Substitutions in an antibody Fv against Q9LSS7

The target was the protein with UniProt accession Q9LSS7: MGNTSDDDKILSYEDVVLRRSDLDILNGPIFLNDRVIEFYLSFLSTVHSSTTISLIPPSIAFWISNCPDTEYLKDFMKPLNLRDKDLLILPVNDNSNVEVAEGGLHWSLLVYYKEANTFVHHDSYMGVNRWSAKQLFKAVSPFVSNGDASYKECTDTPQQKNGYDCGVFLLATARVICEWFSSGGMKNRDELWFANVKETVPDLVNHLREEILALIKKLMSESVSK

The starting Fv, with heavy (H:) and light (L:) chains each numbered sequentially, was: VH: QVQLQESGPGLVKPSQTLSLTCSFSGFSLSTSGVGVGWIRQPSGKGLEWLAYIYWDDDKSYNPSLKSRLTISKDTSKNQVSLKITSVTAADTAVYFCARYPASTFDYWGQGTLVTVSS VL: DIQMTQSTSSLSASVGDRVTITCRASQGISNYLSWYQQKPGKAVKLLIYYASTLESGVPSRFSGSGSGTDYTLTISSLQQEDFATYFCQQSYSTPYTFGQGTKLEIK

The predicted pose of the binder on its target:
């Protein structure tokens, strides 16, 4: 029997339940977990509420990458209606093989933009998730295109300065891309959101943990007053 | 192609300030998401990280030396400088600069020997 | 500070041998571990980062493994040019620290 009294629920937001330990994660210089990442992606989904944007939860992206049955994958993907989306935000994780000894957890971001018919991978640690991102690209591509989507590794992606902020870079990059899309999107196929990401993400990551913490506290206060 | 080269005084007297310059080509600190760091190696000993500076002027110093270290950049010249104040014989080492993406040193200079002697 | 320990300071081997060099961190570093090769008179060379990712241009006989606190560099079939000193480095948090080095010598 687990010790649930040490990890009280503090907020239900959309389909995400946050706990006390999630606040501690945001305050510390440690990895963001799946719950914080899913929470903030869900928040971005409400801020950029559009039928043409989809921010995929980490658990869903992980499952898509690791589904062994192609027929079951087709049935799973159908209700997601991804072909109708103009922008997809997909978190990438390097922990795709549970048979190997325990290792670090690295987050990166795969983005599909329909107007360019291109998947772009953003990795804040020297492209270490390239293999995992390509697997996710291969799994998703048939459901958003006729199998002819391009894959691009963005070499100008801002690089993390420590071993634990990869999740913060993921979220900052996703936010900048959503803002870019909501402001009108593509001006040039070679430019996309790359300049915006390069210019904005480095400063944003210095403050994003504090912003997310403040957001959670605000939402907790609003929940109590109801 | 990424290249880095250190330059320094060769010989410095005790209590003086040691100034080092790293000149690099093949990348820029004005537009890249990387930085430059300094590492030293005393004769026959291991490597000791000293400091880094990123393109956005973010800096970090080895805490054991922090009071004596200053790192700075001149983006227009593609140079990074390190100063070490109040040097002693313990500061005698080969000094390296290296490109510093994501806390990893992917390209290194050849090193420059600095001897602290009266 | 995270201390990095390479328990073997010197290792003798012959061309063709399989060689393993170990590195231990004083706490978990979540695979943020790099391996470097140093030869006299040459620039230090990055071999492996993120515990097991081979740097571009590095021969495939080099591999890295490990997790948590325990990491290993393996050279599957030692070549003449591989006689050097090998350092590990944690890239998890400042101050970034190196192991003491393992010198690989001809037997």
């Amino acid at each position: 029997m687990g010790n649930t009294s040490d990890d009280d629920k503090i907020l239900s937001y959309e389909d995400v339940v946050l706990r006390r330990s999630d606040l501690d994660i945001l305050n510390g210089p440690i990895f963001l977990n799946d719950r914080v990442i899913e929470f903030y992606l869900s928040f971005l989904s409400t801020v950029h509420s559009s039928t043409t944007i989809s921010l995929i939860p980490p658990s869903i992206a992980f499952w898509i990458s690791n589904c062994p049955d192609t027929e079951y994958l087709k049935d799973f993907m159908k209700p997601l209606n991804l072909r109708d989306k103009d922008l997809l935000i997909l978190p990438v994780n390097d922990n795709s093989n549970v048979e190997v000894a325990e290792g670090g957890l690295h987050w990166s971001l795969l983005v599909y933009y329909k107007e360019a018919n291109t998947f772009v991978h953003h990795d804040s640690y020297m492209g270490v998730n390239r293999w995992s991102a390509k697997q996710l690209f291969k799994a998703v591509s048939p459901f958003v295109s006729n199998g002819d989507a391009s894959y691009k590794e963005c070499t100008d992606t801002p690089q993390q300065k420590n071993g634990y902020d990869c999740g913060v870079f993921l979220l900052a990059t996703a936010r900048v891309i959503c803002e870019w899309f909501s402001s009108g999107g593509m001006k040039n196929r070679d430019e996309l959101w790359f300049a915006n990401v390069k210019e904005t993400v480095p400063d944003l990551v210095n403050h994003l943990r504090e912003e997310i913490l403040a957001l959670i506290k605000k939402l907790m206060s609003e929940s109590v007053s109801k | 192609q990424v290249q880095l080269q250190e330059s320094g005084p060769g010989l410095v007297k005790p209590s003086q300030t040691l100034s080092l310059t790293c000149s690099f080509s093949g990348f820029s600190l004005s537009t890249s998401g990387v930085g430059v760091g300094w590492i030293r190696q005393p004769s026959g000993k291991g490597l000791e990280w000293l400091a880094y500076i990123y393109w956005d002027d973010d800096k970090s110093y080895n805490p054991s030396l922090k009071s004596r270290l200053t790192i700075s950049k001149d983006t227009s010249k593609n140079q990074v400088s390190l100063k070490i104040t109040s040097v002693t014989a313990a500061d005698t080492a080969v000094y390296f600069c290296a490109r510093y993406p994501a806390s990893t040193f992917d390209y290194w200079g050849q090193g420059t020997l600095v001897t602290v002697s009266s | 500070d995270i201390q990095m320990t390479q328990s073997t300071s010197s290792l003798s081997a012959s061309v063709g041998d399989r060689v393993t060099i170990t590195c231990r961190a004083s706490q978990g570093i979540s695979n943020y571990l790099s391996w470097y090769q140093q030869k006299p008179g040459k620039a230090v060379k990055l071999l492996i980062y993120y515990a097991s990712t081979l740097e571009s241009g590095v021969p495939s006989r080099f591999s890295g493994s490990g997790s948590g606190t325990d990491y290993t560099l393996t050279i599957s079939s030692l070549q003449q040019e591989d006689f050097a000193t090998y350092f590990c480095q944690q890239s998890y948090s400042t101050p970034y620290t190196f192991g003491q080095g393992t010198k690989l010598e001809i037997k």

All structures and outcomes here were computed rather than measured, and real binding may differ.

1. For this binder, G to S at position H:35, T to S at L:53 and E to Q at L:55 were together predicted to hinder binding. The first lay in CDR-H1 and the others in CDR-L2. Neither the start nor this variant could be placed reliably on the target, so contacts offered no explanation. The start remained the working design.

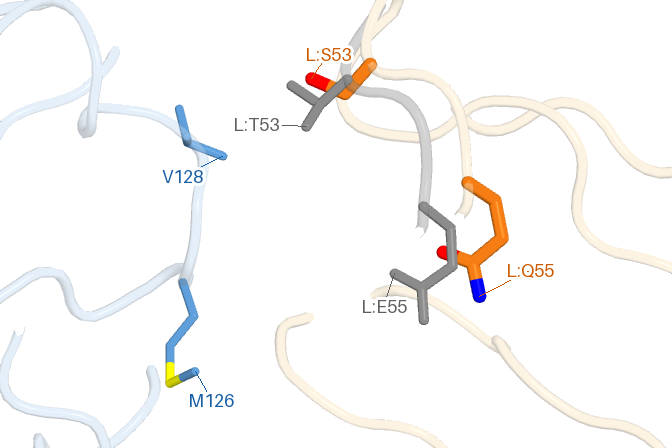
T to S at L:53 and E to Q at L:55, with old side chains gray, new ones orange, and target M126 and V128 blue. Each close-up shows one of several predicted models, with close polar atoms joined by dashes; the description keeps to bonds found in a majority of the models.

2. The predicted effect of S to N at position H:103, G to R at L:28, S to T at L:30, T to S at L:53 and E to Q at L:55 was strongly favorable. A credible complex emerged, with H:N103 in CDR-H3 resting against target Y125, K161 and N162 and hydrogen-bonding to the N162 backbone. In CDR-L1, L:R28 grazed target E102, and L:T30 grazed target G103 to L105 and G163. L:S53 just reached target V128, while L:Q55 made no lasting contact. All five substitutions were kept, though none could be credited alone.

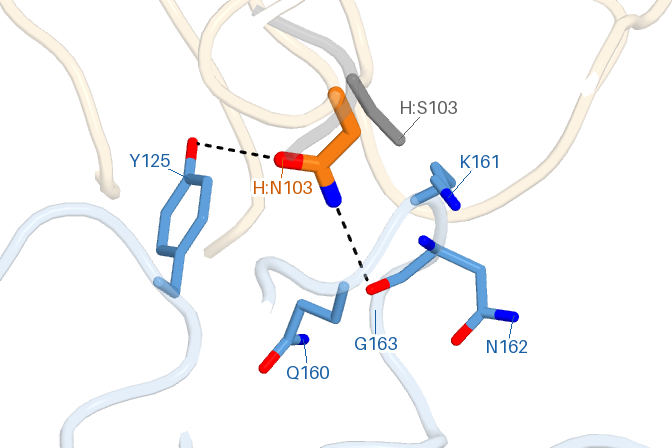
S to N at H:103, with target Y125 and Q160 to G163.

3. The predicted change in binding for N to L at position H:103 was negligible. Leucine lost the hydrogen bond to target N162 but kept asparagine's neighbors and added Q160. Elsewhere, H:D58 replaced H:Y100 against target K161. New packing may have offset the lost polar contact. The working design kept asparagine.

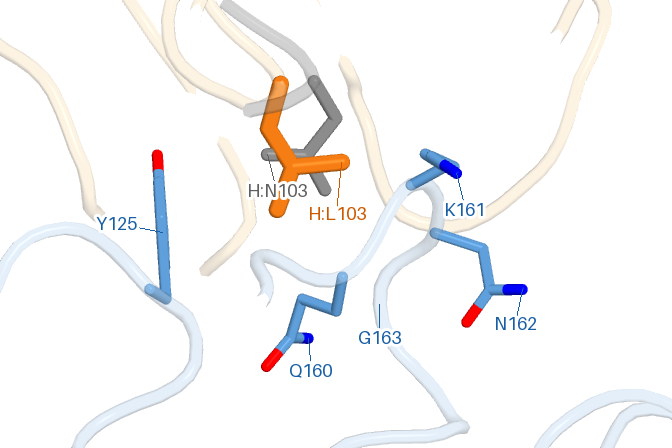
N to L at H:103, with target Y125 and Q160 to G163.

4. The bottom line on N to S at position H:103 with T to D at L:94 was poorer predicted binding. The shorter serine only brushed target Y125, Q160 and K161, and neither residue at L:94, in CDR-L3, held a contact. H:Y52 and H:Y100 left target K161, a loss that perhaps outweighed a new salt bridge from H:D56 to that lysine. The pair was dropped.

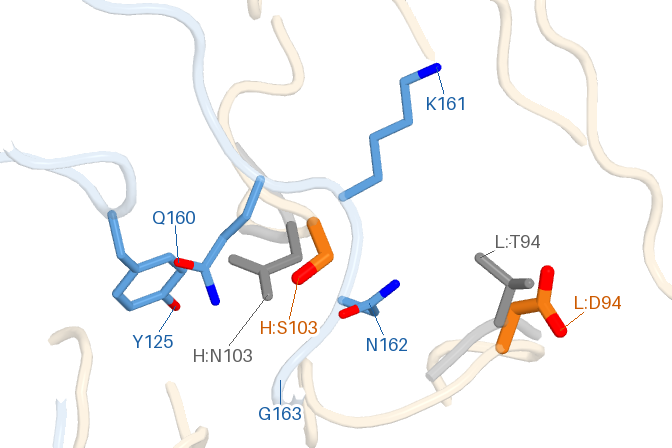
N to S at H:103 and T to D at L:94, with target Y125 and Q160 to G163.

5. For binding to the target, W to E at position H:55 with A to T at H:102 was predicted to be very harmful. H:W55 in CDR-H2 had lain against target K198, and H:A102 against target Y125, but the variant had no dependable placement. Branched threonine may have crowded that tyrosine, or glutamate may have been a poor replacement for the ring. Neither was kept.

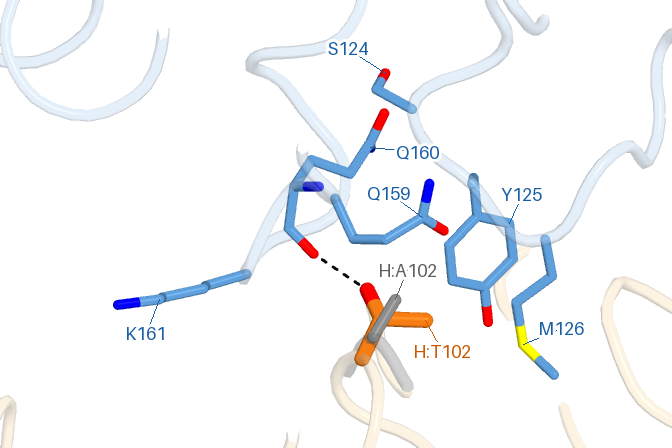
A to T at H:102, with target S124 to M126 and Q159 to K161.

6. For this binder, N to S at position H:103 with S to Y at L:53 was predicted to help binding greatly. H:S103 gave up target N162 but hydrogen-bonded to Y125 and stayed against K161. Where serine had only grazed target V128, the longer L:Y53 leaned on it and bonded to its backbone, although L:Y50 lost its bond to target D94. Both substitutions entered the working design. The same heavy-chain change had appeared in variant 4, suggesting that its partner mattered.

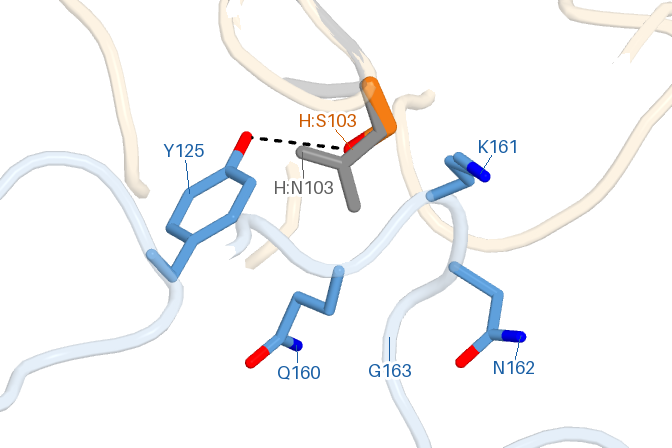
N to S at H:103, with target Y125 and Q160 to G163.

7. The modelled effect of Y to L at position H:54, S to E at H:103 and Y to H at L:92 was severely detrimental. H:Y54 had bonded to the backbone of target Q159 and, like H:S103, touched target K161. L:Y92 had covered target G163 and Y164 and bonded to the P29 and G163 backbones. The variant's placement was uncertain, plausibly because several contacts around one target loop were disturbed at once. It was discarded.

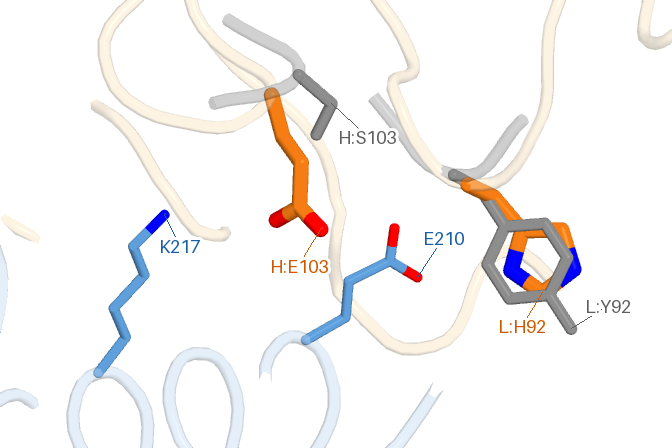
S to E at H:103 and Y to H at L:92, with the earlier binder overlaid on the variant's pose and target E210 and K217 drawn.

8. The predicted change in binding for S to D at position H:30, G to H at H:33 and S to F at H:103 was a large decrease. The H:S30 backbone had bonded to target K198 and H:S103 to target Y125, while H:G33 had no regular partner. No trustworthy complex remained. Bulky rings at H:33 or H:103 may have fitted poorly, but neither was tested alone. The working design stood.

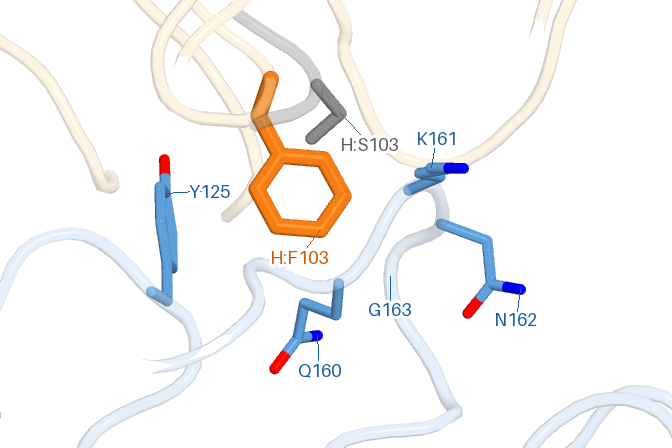
S to F at H:103, with target Y125 and Q160 to G163.

9. The net result of S to D at position H:30, G to S at H:33 and Y to S at L:53 was improved predicted binding. In CDR-H1, H:S33 supplied a hydroxyl that glycine lacked and hydrogen-bonded to the side chain and backbone of target D156. H:D30 and L:S53 lost their predecessors' bonds, merely skimming target K198 and V128, respectively. The D156 contact was thus the likeliest source of the gain, though it was not isolated. All three were carried forward.

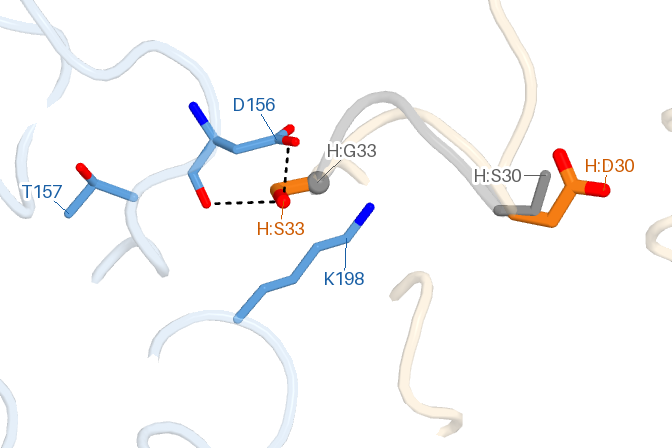
G to S at H:33 and S to D at H:30, with target D156, T157 and K198.

10. For binding to the target, D to K at position H:57 with T to E at L:94 was predicted to be inconsequential. H:57 in CDR-H2 had no stable contact with either charge. L:E94 reached target K161, unlike threonine, but apparently too lightly to benefit much from the opposite charge. Neither was kept.

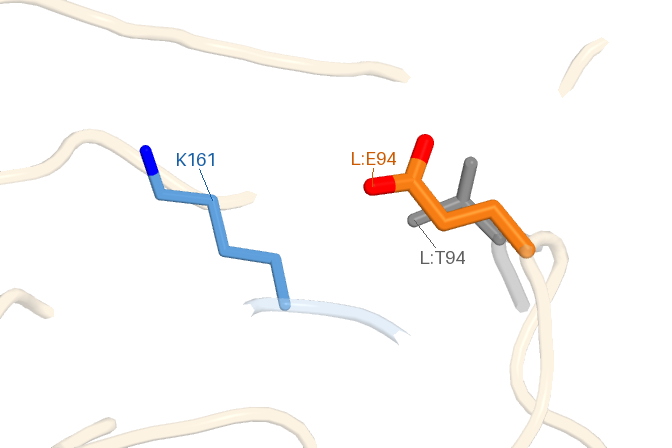
T to E at L:94, with target K161.

11. For this binder, D to R at position H:57 with T to E at L:94 was predicted to be binding-neutral. Arginine also found no partner, and L:E94 again just reached target K161. L:R28 gained a salt bridge to target E102 while H:S33 loosened against target D156, possibly an even trade. The working design was unchanged.

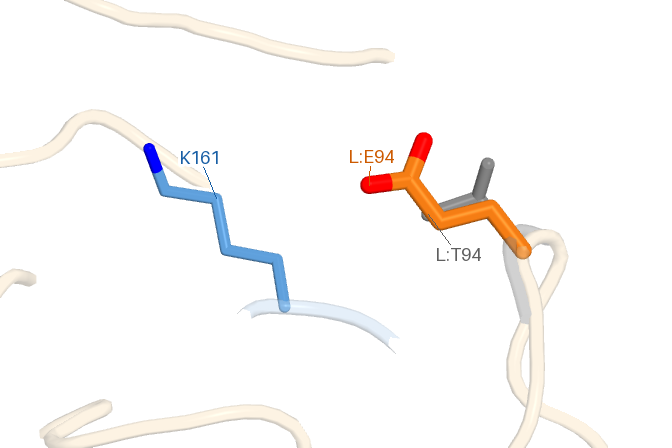
T to E at L:94, beside target K161.

12. The expected effect of Y to S at position L:92 on binding was neutral. The ring's packing against target G163 and Y164 disappeared, but the main-chain hydrogen bond to G163 survived. Such a bond needs no particular side chain, which may explain the tolerance. Tyrosine was retained.

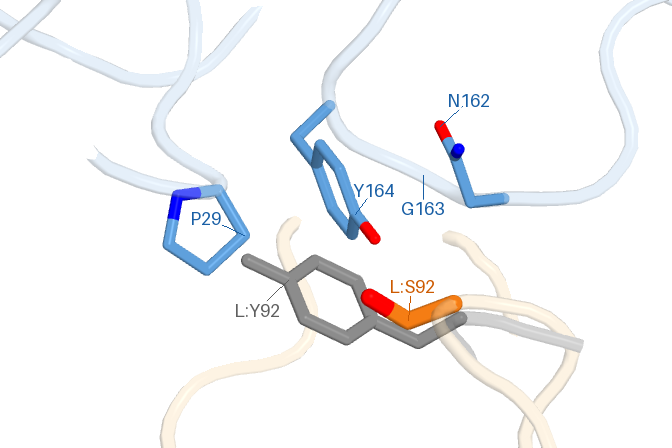
Y to S at L:92, with target P29 and N162 to Y164.

13. The computed change in binding for N to H at position L:31, S to A at L:34 and T to E at L:94 was a slight increase. L:H31 lost asparagine's contact with target L105, L:34 engaged nothing before or after, and L:E94 brushed target K161. These contacts did not explain the gain, although a new hydrogen bond from H:T104 to target Y125 may have contributed. All three joined the working design.

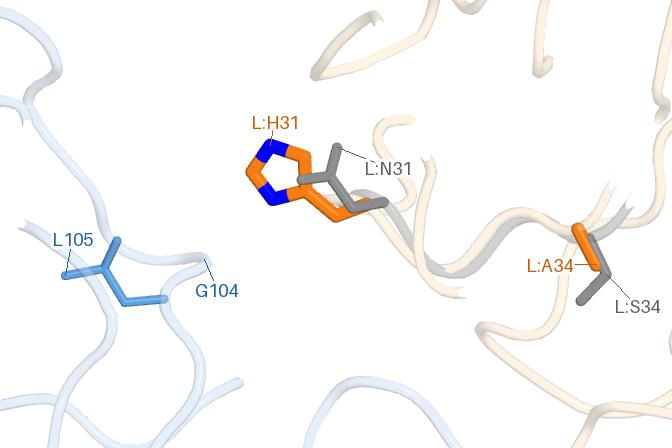
N to H at L:31 and S to A at L:34, with target G104 and L105.

14. On balance, W to Q at position H:55 left predicted binding unaffected. Glutamine only skimmed target K198, where tryptophan had rested, and polar contacts elsewhere were both gained and lost. The ring therefore seemed dispensable here, so its loss alone probably did not explain variant 5. Tryptophan stayed.

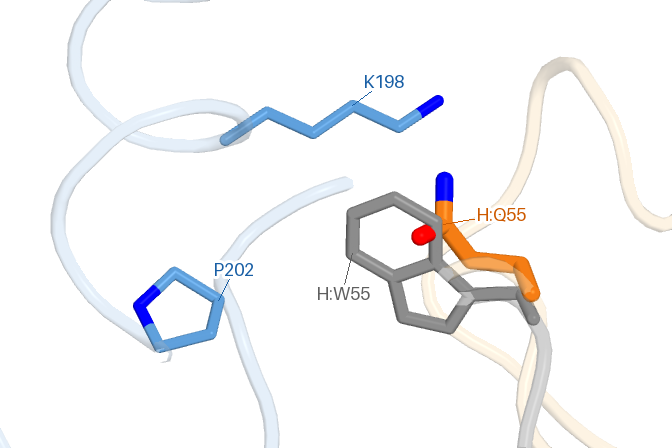
W to Q at H:55, with target K198 and P202.

15. For binding to the target, S to N at position L:91 was predicted to be harmful. Both residues at this CDR-L3 site hydrogen-bonded to target Y125. With asparagine, however, H:Y52 and H:Y100 left target K161, and the H:A102 backbone lost its bond to target Y125. The larger amide may have displaced the heavy-chain loops. Serine was kept.

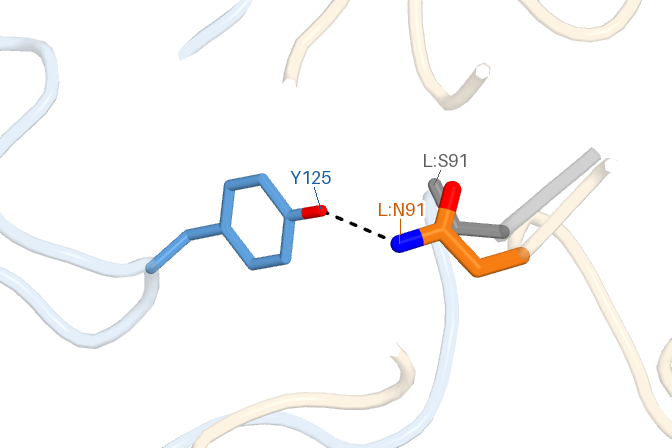
S to N at L:91, with target Y125.

The best design overall was variant 13, predicted to bind far better than the start: VH: QVQLQESGPGLVKPSQTLSLTCSFSGFSLDTSSVGVGWIRQPSGKGLEWLAYIYWDDDKSYNPSLKSRLTISKDTSKNQVSLKITSVTAADTAVYFCARYPASTFDYWGQGTLVTVSS VL: DIQMTQSTSSLSASVGDRVTITCRASQRITHYLAWYQQKPGKAVKLLIYYASSLQSGVPSRFSGSGSGTDYTLTISSLQQEDFATYFCQQSYSEPYTFGQGTKLEIK

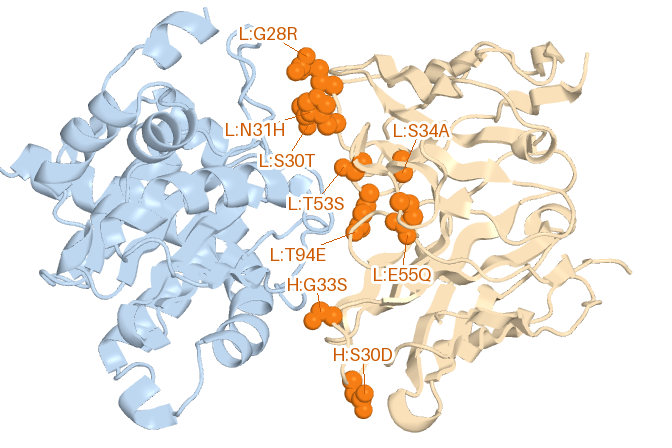
The final complex, with the target pale blue, the binder pale orange and side chains that differ from the start as orange spheres.

The predictions favored an interface centered on target Y125 and K161. The lysine was surrounded by aromatic H:Y52, H:Y54 and H:Y100, with acidic H:D58 pairing with its charge and L:Y96 bonding to its backbone. Target Y125 made hydrogen bonds with small hydroxyl residues, H:S103, H:T104 and L:S91, and with the H:A102 backbone, while L:Y32 and L:Y50 flanked it. Nearby, H:P101, L:Y49 and L:Y50 covered the hydrophobic patch of target M126 and V128. A small hydrogen-bond donor at H:33 suited target D156, and the L:92 backbone paired with target G163.

The models tolerated leucine at H:103 and, separately, glutamine at H:55 or serine at L:92, and showed no evident reward for positive charge at H:57. They disfavored asparagine at L:91 and variants that drew both H:Y52 and H:Y100 off target K161. With less certainty, because these came only in combinations, they also argued against histidine at H:33 or L:92, leucine at H:54, glutamate at H:55, threonine at H:102, and glutamate or phenylalanine at H:103.